Side-chain changes in a minibinder against a toxin-activating lysine-acyltransferase

This site on the toxin-activating lysine-acyltransferase from Ascidiaceihabitans sp. mixes hydrophobic side chains with charged groups and exposed backbone. A binder has to cover the greasy patches while finding partners for any polar groups it shields from water.

The target sequence, possibly one domain of the protein: MGTNKTDVPTSEEFTSTLGKASWLLAQSALHKNMPVSWIEPNIMAPLMFKQLRVFTRGNQPLAFLTWGYVSFAVSERLKHPDYQIALTDWRSGPDVAVVECVSPFVDGEQFKINFLKEVEQAKAARI

The starting 64-residue minibinder: MEFKSLAELIKESVENPNSGFLSPKEKEKYKGYSFEELKALEKAMKNGGAGDELAKELFKKSFD

Backbone model:
């Protein structure tokens, strides 16, 4: 109330982000038939760490991605498509790894590239 | 106002067989934890990794 803890989203940030992510999943041919429960470990968990980014054009969501701060071991496990990310994996080490990238309207690789550039720019600014 | 704490979400997932927030393996792992132990786990995870301040900065970009 008097202090934004910044560790977790506010209720409004959480629900707004979840709504945007859910709408984008519904627009995605790859994701629209996933069970609703998929959202819990794959969206809610990173959101609790603020490790989710929504990309917009104007007020229109276009894509979102999630990332982890991972160890080498976790980064290797994430290469396997059947691996179920564990809660502790999201904060397992120093390396940024994109975990999900949902981009139903445009090529998601461009958002991933742009995000990683933002990460490097933000790291450089903290020197 | 925060949504819920991570410790609360973990506890709820352990206690609810229908929750998919934690995998079955994770539910079994945390089944015996007290709420105080879950709060300590949350603190440890948030202090882990390199980028809590970086995450806050990048997350903010979602809201303009």
């Amino acid at each position: 109330m008097g202090t934004n803890k910044t560790d977790v989203p506010t209720s409004e940030e959480f629900t707004s982000t979840l709504g945007k992510a859910s709408w984008l999943l519904a627009q995605s041919a790859l994701h629209k038939n996933m069970p609703v429960s998929w959202i819990e470990p794959n969206i809610m968990a990173p959101l609790m760490f603020k490790q989710l980014r929504v990309f917009t054009r104007g007020n229109q969501p276009l894509a979102f991605l999630t990332w982890g701060y991972v160890s080498f071991a976790v980064s290797e496990r994430l290469k396997h498509p059947d691996y179920q990310i564990a809660l502790t994996d999201w904060r397992s080490g120093p390396d940024v790894a994109v975990v999900e990238c949902v981009s139903p309207f445009v090529d998601g690789e461009q958002f991933k590239i742009n995000f990683l550039k933002e990460v490097e720019q933000a790291k450089a600014a903290r020197i | 106002m925060e949504f819920k704490s991570l410790a609360e979400l973990i506890k709820e997932s352990v206690e609810n067989p229908n929750s998919g927030f934690l995998s079955p393996k994770e539910k079994e792992k945390y089944k015996g934890y007290s709420f105080e132990e879950l709060k300590a786990l949350e603190k440890a995870m948030k202090n882990g990794g390199a980028g809590d301040e970086l995450a806050k900065e990048l997350f903010k970009k979602s809201f303009d």

All structures here are computed, and each effect on binding is a model's judgement of the interface rather than a measurement.

At the start, the binder's N-terminal loop lies along target S11 and F14, its middle covers target M44, F49 and L87, and its fourth helix runs past target W67 and Y69. Each round changes the template, meaning the best design so far.

Round 1 makes A55V/F63H, which is predicted to be neutral, so the template stays. In the fourth helix, binder A55 rests on target Y69 and hydrogen-bonds to it through the backbone, while binder F63 lies against target E13. Neither replacement keeps a steady contact, and the contacts do not explain why this costs so little.

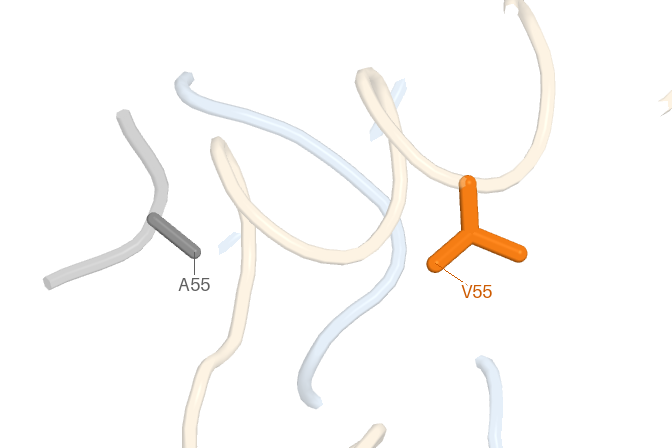
A55V with the old binder laid onto the new pose, old side chain gray and new orange; target residues, blue in close-ups, are too distant to be drawn here. Throughout, dashed lines are the polar contacts of just the one model drawn; only those that persist from model to model count as bonds in the text.

Round 2, F3K/E26D, ranks far lower. In the template, binder F3 in the N-terminal loop meets target F14, and binder E26 in the second helix touches target A86 and hydrogen-bonds to the backbone of target L87. The model cannot place the variant reliably, and the damage cannot be assigned to either change alone.

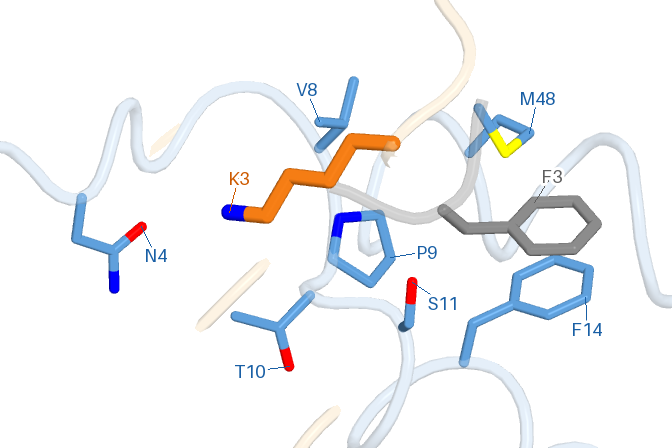
F3K laid onto the earlier design's pose, with target P9, S11, F14 and M48.

With K4F/L54Y in round 3, the design is predicted to bind worse. Binder loop position 4 only grazes target M48 with either side chain. In the fourth helix, binder Y54 keeps the leucine's contacts with target Y69, A122 and K123 and adds R126. Other contacts come and go without clearly explaining the decline.

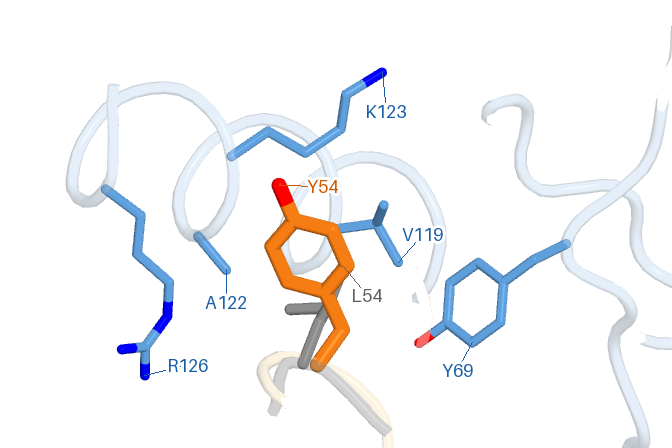
L54Y beside target Y69, A122, K123 and R126.

Round 4 tries E26K alone, and the modelled interface deteriorates sharply, leaving no dependable pose. Glutamate can accept a hydrogen bond from the backbone of target L87, whereas the lysine side chain can only donate. Losing that bond, reversing the charge, or both may be responsible.

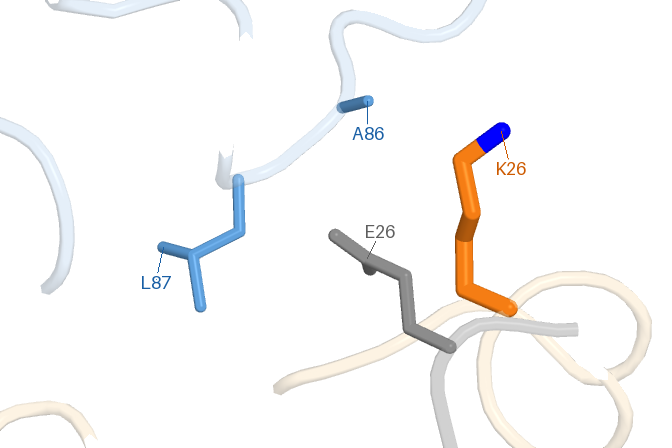
E26K with target A86 and L87.

In round 5, G48Q ranks about the same and is not kept. The binder's loop glycine hardly reaches target R91, while glutamine lies against it. Hydrogen bonds to target E40 and T6 and a salt bridge to target R126 disappear, perhaps cancelling the gain.

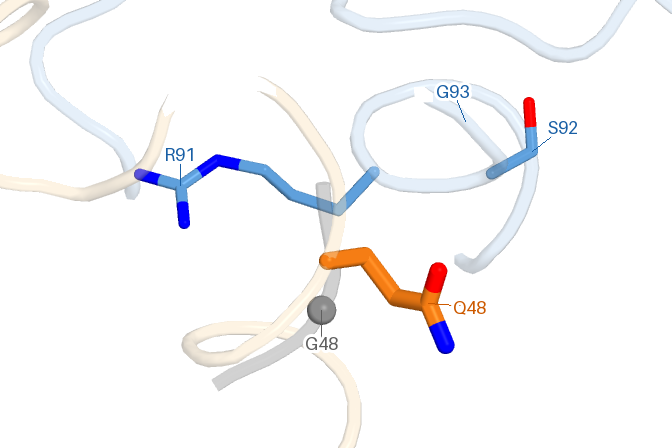
G48Q near target R91, S92 and G93.

Round 6 brings F3R, and the design is much less likely to bind, by the model. The arginine leaves target F14 and S11 for target K5, and binder M1 loses its backbone pairing with target S11. The phenyl ring probably anchors this loop in a way that a flexible, charged side chain cannot.

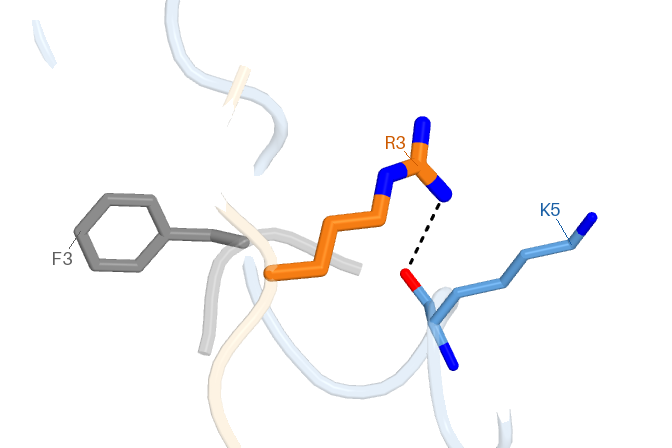
F3R and target K5, with the old binder laid onto the new pose.

E26R, in round 7, is predicted to be strongly deleterious. As with lysine, the model finds no trustworthy arrangement. Arginine is also a positively charged donor, which supports the inference that the backbone of target L87 needs an acceptor here.

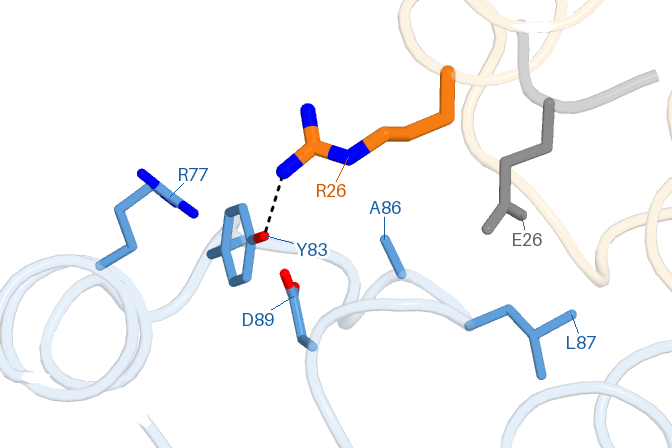
E26R among target R77, Y83, A86, L87 and D89.

Round 8 combines G20A/M45L, which ranks higher and becomes the template. Binder A20 keeps the loop's backbone hydrogen bond to target E40 and adds packing against that residue. In the third helix, binder L45 retains the methionine's contacts with target F49 and T88, gives up L87, and gains a backbone hydrogen bond to target R91. Either modest nonpolar change could supply the benefit.

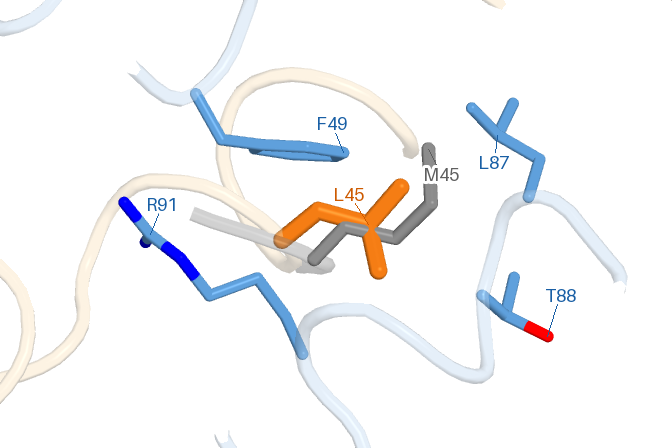
M45L with target F49, L87, T88 and R91.

In round 9, S5W is predicted to bind worse. The binder's loop serine only brushes target M48, while tryptophan settles on target V8. Binder E2 loses its own contact with that valine, and binder M1 its backbone pairing with target S11, suggesting that the bulky ring displaces the N-terminus.

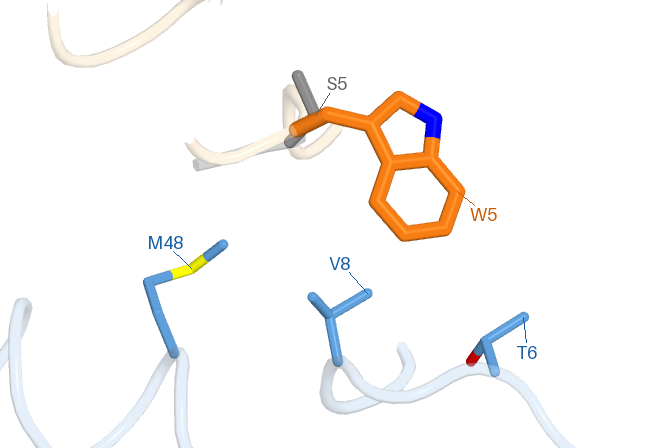
S5W near target T6, V8 and M48.

Round 10, F3H/L58A, ranks lower. Binder H3 loses the ring's contact with target F14 and scarcely reaches target S11. In the fourth helix, binder A58 still touches target W67 but falls short of F115. Both changes remove hydrophobic contact, and their shares cannot be separated.

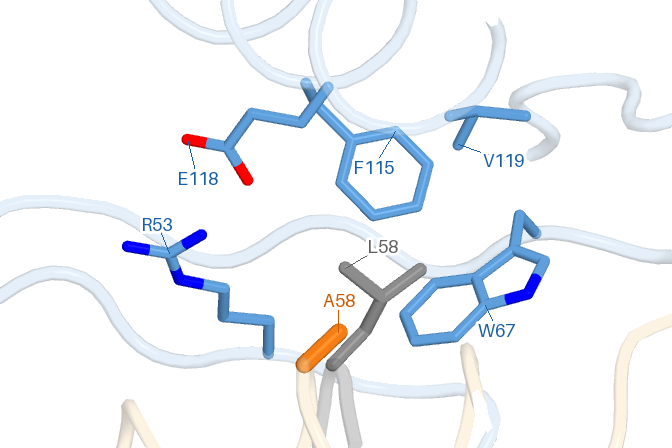
L58A with target W67, F115, E118 and V119.

Round 11 introduces A55H, and the modelled interface improves, so the change joins the template. Alanine reaches only target Y69. Histidine fits against target D7, Q51 and Y69, and hydrogen-bonds to target Y69, R91 and the backbone of F49. A ring able to both donate and accept seems well matched to this polar pocket. Nearby, binder D52 loses its salt bridge with target R91 but also escapes the like charge of target D7.

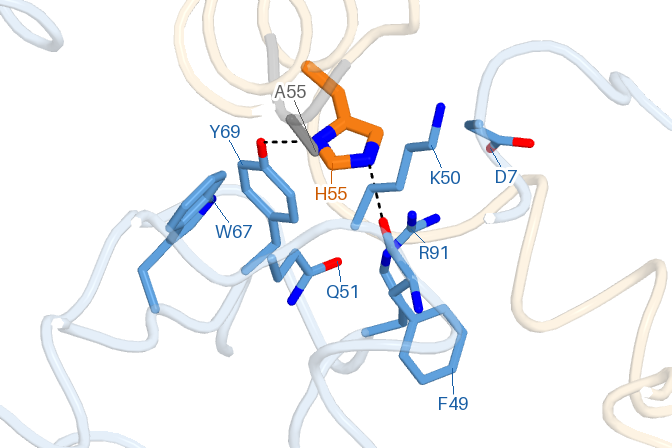
A55H among target D7, F49, Q51, Y69 and R91.

After S19N/H55F in round 12, the design is predicted to bind far worse. Binder F55 lacks the histidine's hydrogen bonds and lies against target Y69, V96 and V119. Binder N19 bonds to target E40, which serine only skims, but binder A20 and F21 lose their backbone bonds to that glutamate. Either disruption could account for the fall.

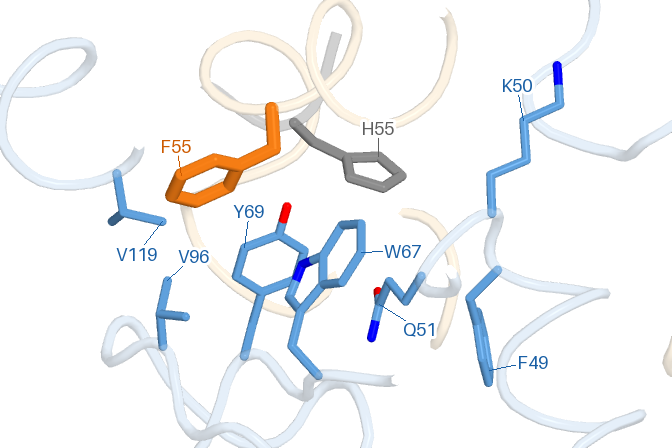
H55F with target Q51, Y69, V96 and V119.

Round 13 makes F59V, which is predicted to be beneficial and is carried forward. In the template's fourth helix, binder F59 touches target T6, D7 and K50, and valine keeps only the lysine. Binder E53 gains a backbone hydrogen bond to target R126, while binder L58 leaves target Y69. The smaller side chain may let the helix sit better, though the contacts do not establish this.

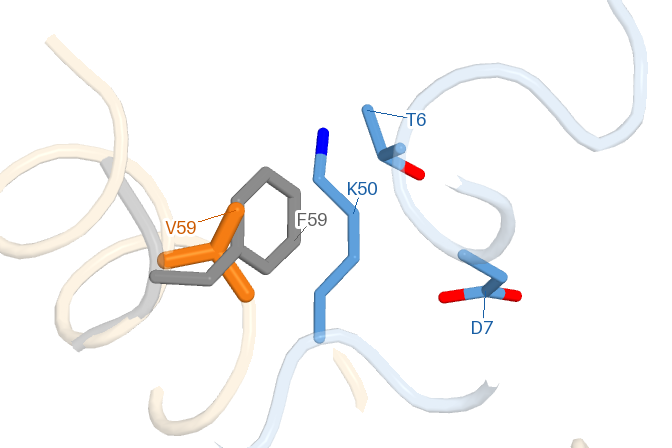
F59V beside target T6, D7 and K50.

In round 14, F21Y ranks far lower. Binder F21 reaches from a loop to target E40, M44, A45 and L87. Tyrosine loses target A45 and L87, along with the backbone hydrogen bond to target E40. This largely hydrophobic pocket probably has no room or partner for the added hydroxyl.

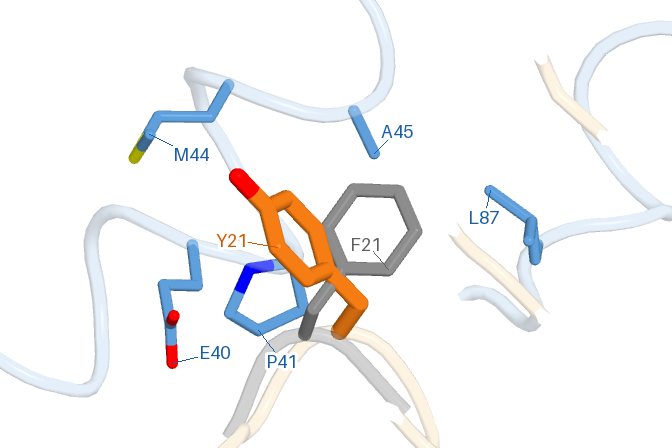
F21Y among target E40, M44, A45 and L87.

Round 15, F3Y, leaves predicted binding about level, and the template keeps phenylalanine. Binder Y3 preserves the backbone pairing with target P9 and the packing against target F14, and also reaches target M48. In contrast to binder position 21, this spot appears to accommodate a hydroxyl while the ring stays in place.

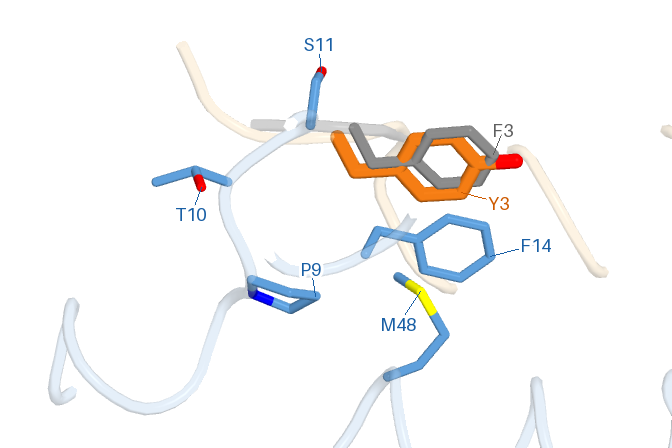
F3Y with target P9, F14 and M48.

With H55S in round 16, the modelled interface deteriorates greatly. Serine hydrogen-bonds to target Y69 but loses the histidine's links to target F49, Q51 and R91. Binder D52 regains its salt bridge with target R91 yet again lies close to the like charge of target D7. Polarity alone seems insufficient, as serine is probably too short to span the pocket.

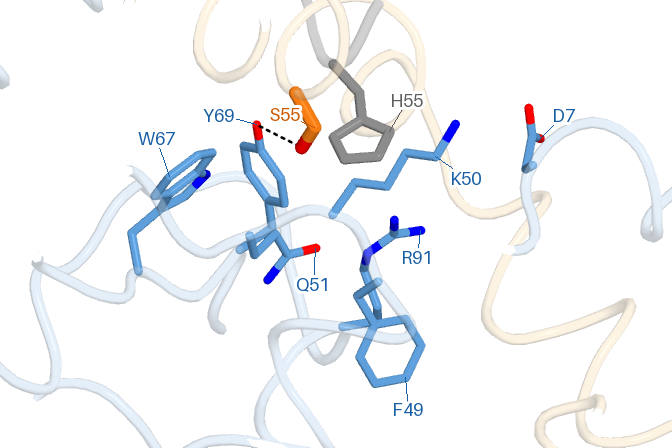
H55S among target D7, F49, Q51, Y69 and R91.

The best design is the template from round 13, carrying G20A/M45L/A55H/F59V. It ranks far higher than the start, and its interface is confidently predicted.

Its sequence: MEFKSLAELIKESVENPNSAFLSPKEKEKYKGYSFEELKALEKALKNGGAGDELHKELVKKSFD

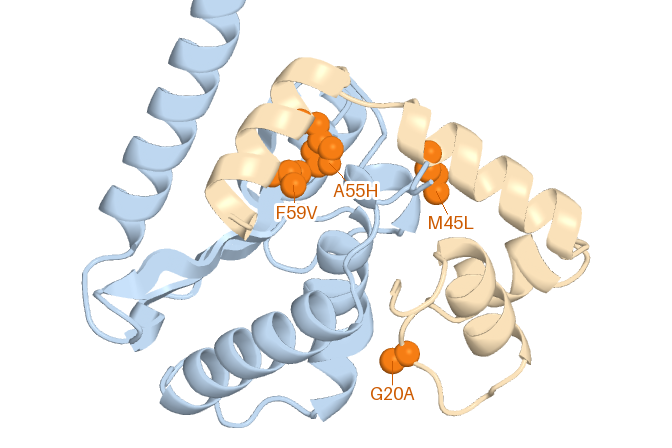
The whole final complex, target pale blue and binder pale orange, with side chains that differ from the start as orange spheres.

The predictions favor a binder that pairs hydrophobic anchors with well-placed polar groups. Binder position 3 suits phenylalanine or tyrosine against target F14, while position 21 prefers phenylalanine against target M44, A45 and L87. Glutamate at binder position 26 serves the backbone of target L87, and histidine at binder position 55 links target F49, Y69 and R91. Valine is favored over phenylalanine at binder position 59. Binder A20 and L45 are supported only as a pair, and the case for keeping binder L58 against target W67 and F115 also rests on a double change.

The predictions argue against positive charge at binder positions 3 and 26, tyrosine at 21, tryptophan at 5 and serine at 55. They also caution against adding bulk merely to touch more of the target, since a new contact often comes at the expense of an existing one.